# Nanobody substitutions against a YdhG-like protein

The nanobody covers a patch of helices and an adjoining acidic loop on a YdhG-like domain-containing protein from Cytophagales. Structures and outcomes are all computed, with each change in binding taken from a model's assessment of the predicted interface.

Target sequence: MYLSQIRVASLPPNIVGMKTLDNFYASLPDATQSCLLALRDLILAQSERLTPAWKWNTPFFDYKGRYLFYLSARHKKLDCPYIGVVNGNEFDHPALTLGNRAQIKIMFINPEEDLPVEQITEVLQLAMAQRDQPNSRT

Starting nanobody: EVQLVESGGGLVQTGDSLRLSCAASGSTLIFYAMAWFRQAPGKQRELVARVRAHGAPEYADFAKVRFTISRDTAKQTVYLQMSSLRPEDTAVYYCAVRYSAETYWGQGTQVTVSS

Co-folded model of the target and the binder:
Amino acid sequence: MYLSQIRVASLPPNIVGMKTLDNFYASLPDATQSCLLALRDLILAQSERLTPAWKWNTPFFDYKGRYLFYLSARHKKLDCPYIGVVNGNEFDHPALTLGNRAQIKIMFINPEEDLPVEQITEVLQLAMAQRDQPNSRT
Amino acid sequence: EVQLVESGGGLVQTGDSLRLSCAASGSTLIFYAMAWFRQAPGKQRELVARVRAHGAPEYADFAKVRFTISRDTAKQTVYLQMSSLRPEDTAVYYCAVRYSAETYWGQGTQVTVSS
């Protein structure tokens, strides 16, 4: 199974990529834009070691220089935003779903409700803690 | 710990403007639903405005035109910009957050509007 929304990028993001990232958020419908901007800010608030990036036409977040999270505005089946966790298969959380993916787990976000800040924080902190283990493969 | 600290209240005249601030503890409390309430002497505490991490703010009918709630996530602060103040706006203004199924309140800041 190939990840239909993410493809291998030929070049890393740069200053032009950051303007493209800003334009990505700005082009979203109002409700989706509001939700994704809040998710971005919540992710960045978790650690000073998280930095925004633009990869594979998708907003990514690098942890200590290695990509770890991404945001999608719209799941093709469920038509709602989600947070992607790159090596989510290395730990469990009730809010994470593997589906047909090999490694990436996702957390669906209901844009019509308040953010589940506690659950999101738990997921993000677990993912970073897994990366901080000496034998982490991702 | 949950801590909310209001500031910016004071004595002003009818027609003046005033901005209230609510500093929220920690880095993530600001992403919960936060609100301003007010309580005049002898009255029950009433909602003024509410802001969430995303979506449009909500306002009580009396506040829709004259008051603006906003949030600065970088400063962990929620604001209430009040304009065209009237004597009936005299009250203690409280910041509130709904966290872990409980409502937490600041100490309040007094706003007094004279004729």

Numbering is sequential along each chain, not by an antibody scheme. Initially, nanobody CDR1 lies against target Asp41, Leu42, Ala45 and Val117. CDR2 meets Ser34, Cys35 and the loop from Pro111 to Leu115, while CDR3 reaches Glu118. Each mutant is compared with the parent, the best design so far.

## 1. T28L

T28L is predicted to strengthen binding. In CDR1, Thr28 packs against target Leu42, whereas leucine only grazes Leu42, Ala45, Gln46 and Thr121. Such light contacts do not clearly explain the gain. This mutant becomes the parent.

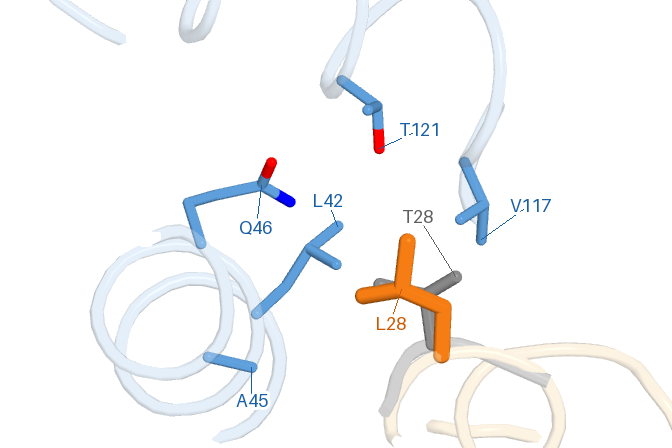
T28L near Leu42, Ala45, Gln46 and Thr121, with the old side chain gray, the new one orange and target residues blue. Throughout, dashed lines are the polar contacts of just the one model drawn; the text counts only contacts that most of the models share.

## 2. R52N

R52N is expected to reduce affinity sharply. Arg52 in CDR2 forms a salt bridge with target Asp114, and with asparagine the model cannot place the nanobody reliably. The short, neutral amide may be a poor partner for this carboxylate. Arg52 stays.

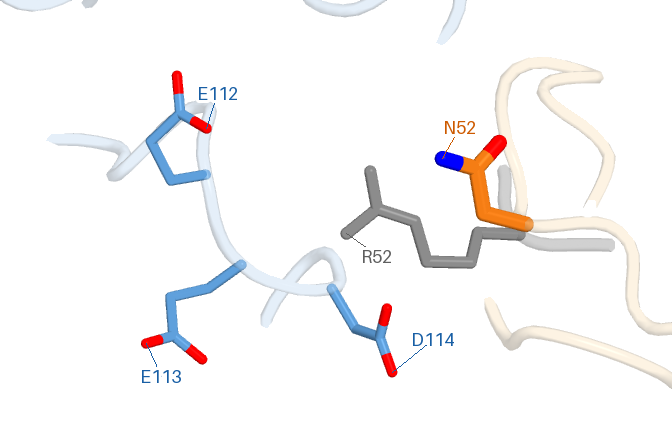
R52N, laid onto the parent's pose, beside target Glu112, Glu113 and Asp114.

## 3. G55L

G55L is predicted to be advantageous. Gly55 in CDR2 offers a backbone hydrogen bond to target Ser34; leucine instead lies along Glu112, Glu113 and Asp114. Even acidic residues have nonpolar carbons to pack against, and covering them probably helps. Nanobody Ser100 also gains a backbone hydrogen bond to target Glu118. Leu55 is carried forward.

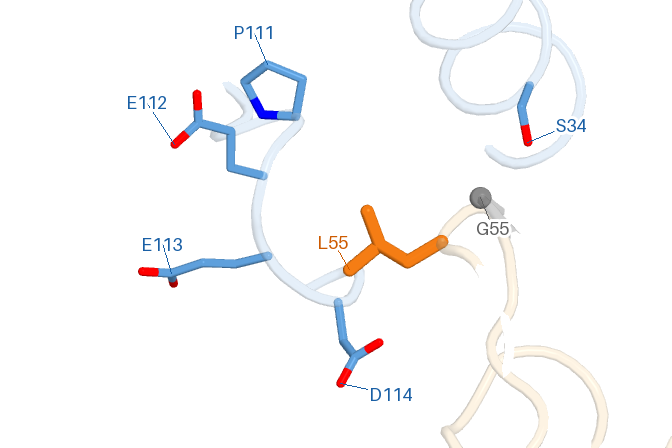
G55L with target Ser34 and the loop from Pro111 to Asp114.

## 4. F31Y

F31Y is predicted to weaken binding greatly. Phe31 in CDR1 rests on target Asp41, Leu42, Ala45 and Val117. Tyrosine keeps these contacts and adds a hydrogen bond to the Asp41 backbone, so no lost contact explains the result. Stripping water from a hydroxyl in this largely nonpolar site may cost more than the bond returns. The parent is unchanged.

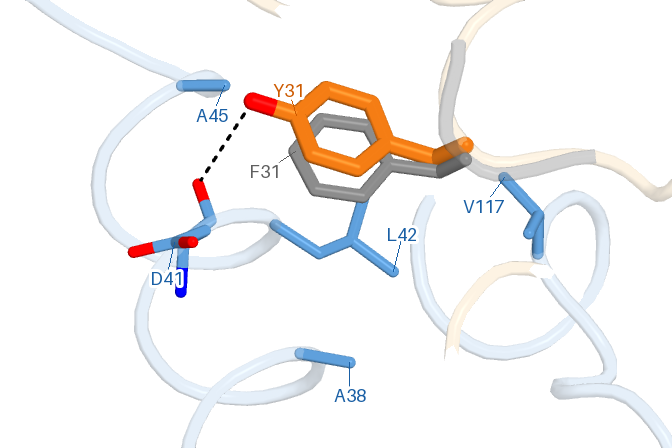
F31Y among target Asp41, Leu42, Ala45 and Val117.

## 5. H54Y

H54Y is expected to reduce affinity. His54 in CDR2 packs against target Ser34, Cys35 and Leu115, bonds through its own backbone to Ser34, and hydrogen-bonds to the Glu113 backbone. Tyrosine adds packing on Ala38 and Pro111 and bonds to the backbones of Asn110, Pro111 and Glu113. However, the Ser34 bond disappears, and nanobody Tyr32 loses contact with target Glu118. The larger ring may shift the surrounding fit. His54 stays.

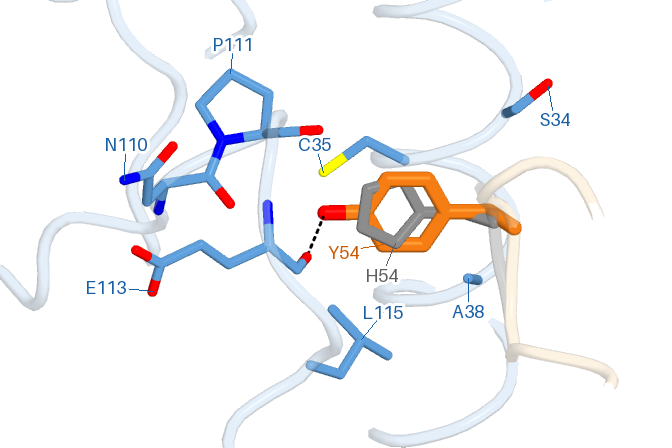
H54Y with target Ser34, Cys35, Ala38, Asn110, Pro111, Glu113 and Leu115.

## 6. H54F

H54F is predicted to be damaging. Phenylalanine packs on the same target residues as tyrosine but makes neither of histidine's hydrogen bonds, and nanobody Leu55 loses contact with target Asp114. A six-membered ring, with or without a hydroxyl, appears to fit less well than imidazole. The substitution is dropped.

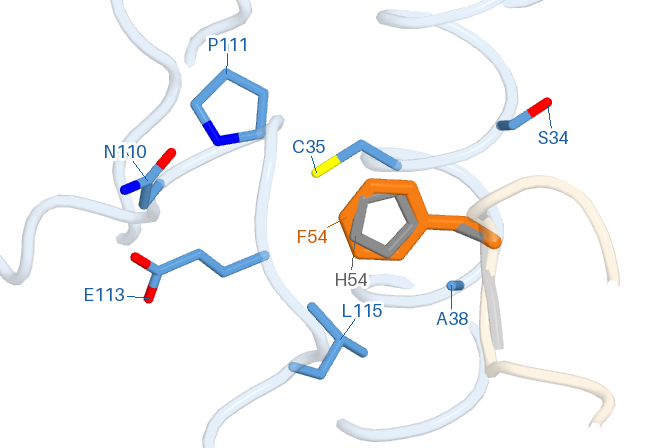
H54F near target Ser34, Cys35, Ala38, Pro111 and Leu115.

## 7. F31N

F31N is predicted to weaken binding severely. No reliable bound arrangement emerges, so asparagine's contacts are uncertain. A small polar amide is unlikely to replace the phenyl ring's cover over target Leu42, Ala45 and Val117. Phe31 remains.

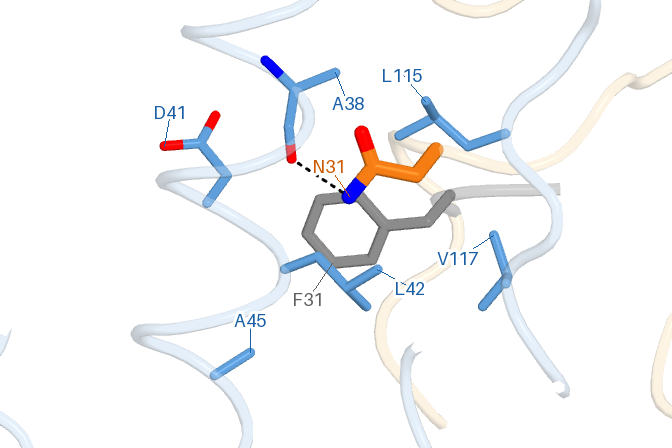
F31N with target Asp41, Leu42, Ala45 and Val117.

## 8. F31M

With F31M, affinity is expected to fall steeply. Methionine keeps contact with target Asp41 and Leu42 and picks up Ala38, but gives up Ala45 and Val117. Nonpolar character alone seems insufficient, and the site probably prefers a broad, rigid ring to a flexible chain. The parent keeps Phe31.

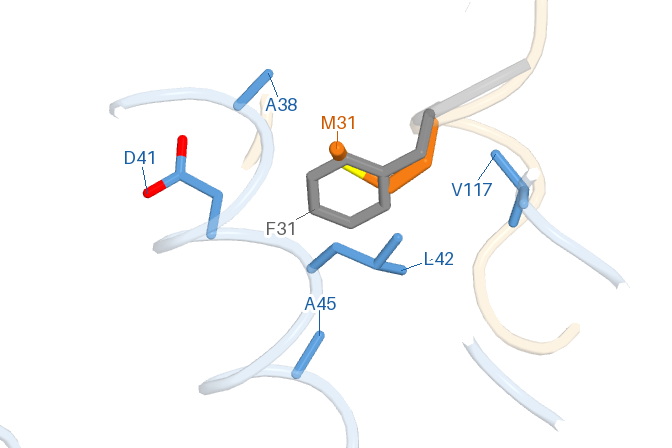
F31M among target Ala38, Asp41, Leu42, Ala45 and Val117.

## 9. Y32W

Y32W is predicted to be highly damaging. Tyr32 in CDR1 packs against target Val117 and Glu118, while the tryptophan mutant has no dependable docked position. The bulkier indole may not fit against this helix. Tyr32 is retained.

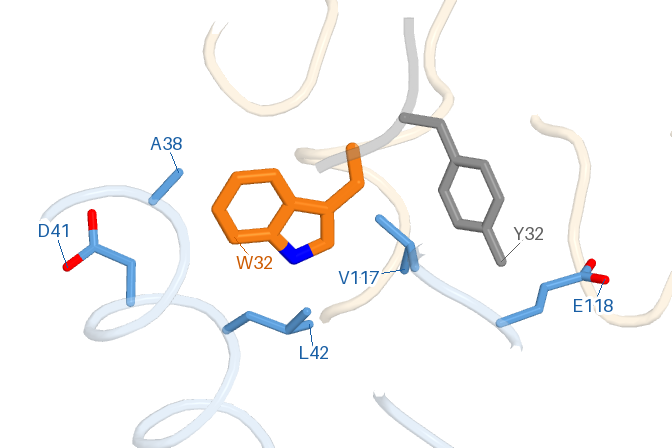
Y32W beside target Val117 and Glu118.

## 10. H54T

H54T is expected to reduce affinity greatly. Threonine packs on target Cys35, Pro111 and Leu115 and hydrogen-bonds to the Pro111 and Glu113 backbones. Histidine's contacts with Ser34 are gone, and nanobody Leu55 no longer packs on target Asp114. Backbone bonds apparently cannot make up for the missing ring. His54 remains.

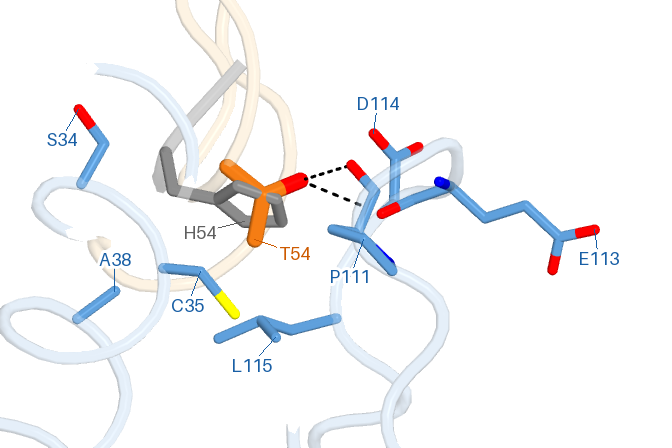
H54T with target Ser34, Cys35, Pro111, Glu113, Asp114 and Leu115.

## 11. R52H

R52H is predicted to strengthen binding. Histidine replaces arginine's salt bridge to target Asp114 with a hydrogen bond and packing against the same residue, while nanobody Phe31 loses contact with target Val117. A salt bridge is thus not required in the model. The ring may combine hydrogen bonding and close packing better than either flexible arginine or smaller asparagine. His52 joins the parent.

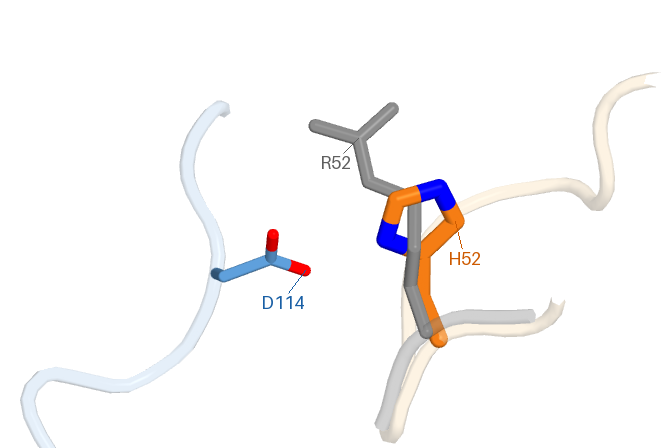
R52H beside target Asp114.

## 12. A53L

A53L is predicted to weaken binding drastically. Ala53 in CDR2 only brushes target Ala38, and leucine leaves the model without a convincing complex. A light contact need not mean spare room: the larger side chain probably crowds the interface. Ala53 stays.

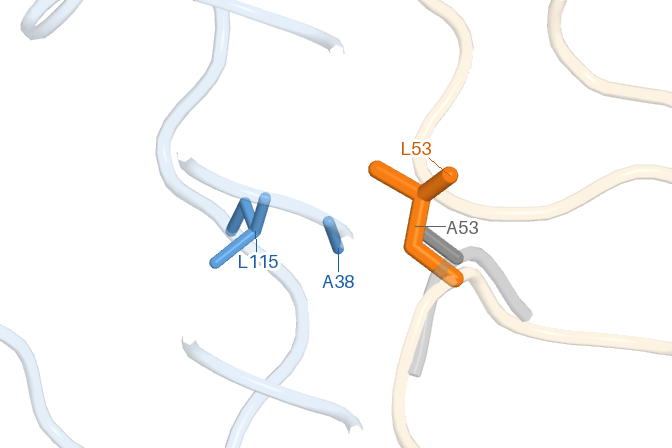
A53L, laid onto the parent's pose, near target Ala38 and Leu115.

## 13. F31Y

F31Y, now in the His52 parent, is expected to reduce affinity, though less sharply than before. Both rings pack on target Asp41, Leu42 and Ala45, and tyrosine again bonds to the Asp41 backbone. A penalty in both backgrounds supports the inference that the hydroxyl is poorly accommodated. Phe31 is kept.

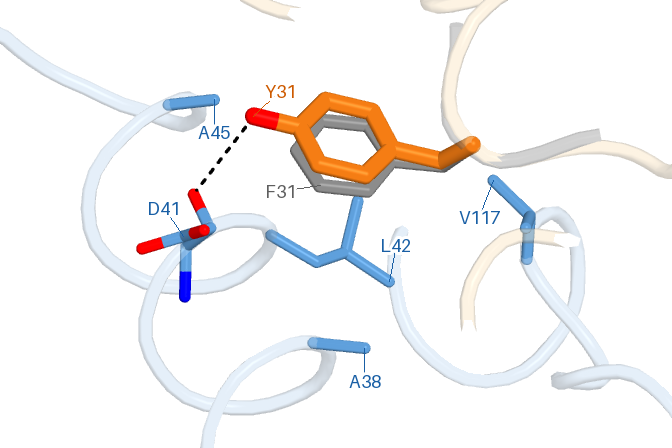
F31Y with target Asp41, Leu42, Ala45 and Val117.

## 14. L28T

The reversion L28T is predicted to be tolerated, with binding about unchanged. Threonine restores packing on target Leu42 in place of leucine's glancing contacts. Leucine's earlier advantage may depend on the background, as CDR2 has since changed. With nothing gained, the parent keeps Leu28.

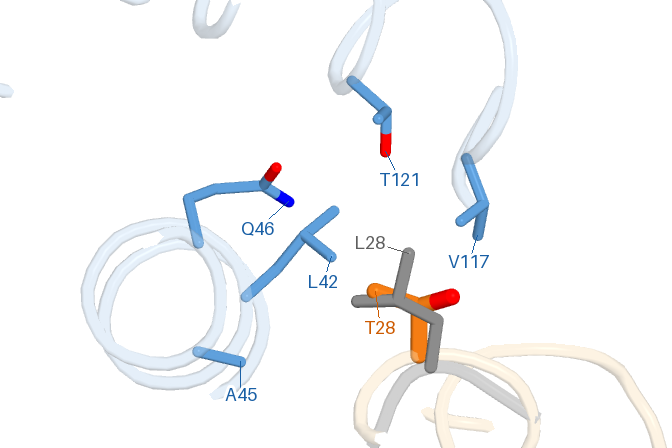
L28T near target Leu42, Ala45, Gln46 and Thr121.

## 15. H54Q

H54Q is predicted to be severely damaging. In this parent, His54 packs on target Ser34, Cys35, Pro111 and Leu115 and bonds to the Glu113 backbone. Glutamine offers similar hydrogen-bonding groups but yields no trustworthy complex, suggesting that the ring's shape matters too. The parent stands.

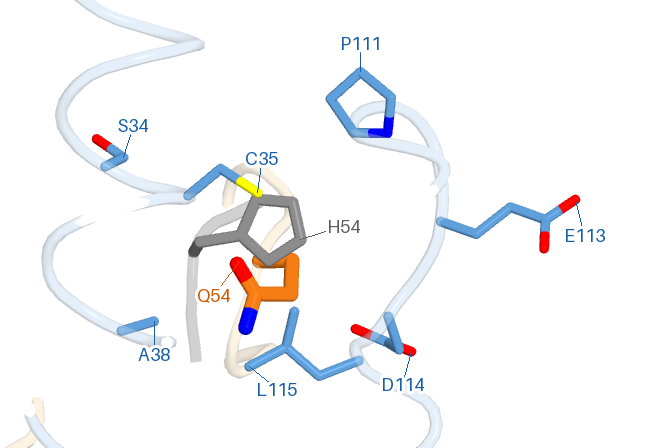
H54Q, laid onto the parent's pose, with target Ser34, Cys35, Pro111, Glu113 and Leu115.

## The resulting design

The best design is T28L+R52H+G55L. It has a confidently modelled interface and is predicted to bind far better than the starting nanobody.

Final sequence: EVQLVESGGGLVQTGDSLRLSCAASGSLLIFYAMAWFRQAPGKQRELVARVHAHLAPEYADFAKVRFTISRDTAKQTVYLQMSSLRPEDTAVYYCAVRYSAETYWGQGTQVTVSS

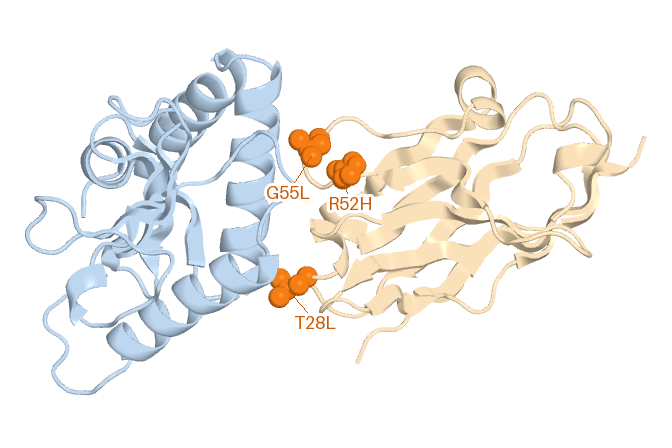
The final complex, with the target pale blue, the nanobody pale orange and the side chains of T28L+R52H+G55L as orange spheres.

## What the target wants

Nanobody positions 31, 32, 52, 54 and 55 carry the modelled interface. On the helices, the predictions favor Phe31 over target Asp41, Leu42 and Ala45, and Tyr32 against target Val117 and Glu118, with a hydrogen bond to the latter. Position 28 is peripheral and accepts leucine or threonine in the final background.

Around the acidic loop, the predictions favor compact, polar rings flanked by nonpolar cover. His52 bonds to and packs on target Asp114. His54 sits among target Ser34, Cys35, Pro111 and Leu115 and bonds to the Glu113 backbone, while Leu55 covers target Glu112 to Asp114.

The predictions disfavor extra bulk at 32 and 53, asparagine at 52, a hydroxyl or a nonaromatic side chain at 31, and both larger rings and ringless polar residues at 54. Additional hydrogen bonds are not expected to help where the side chain making them fits poorly.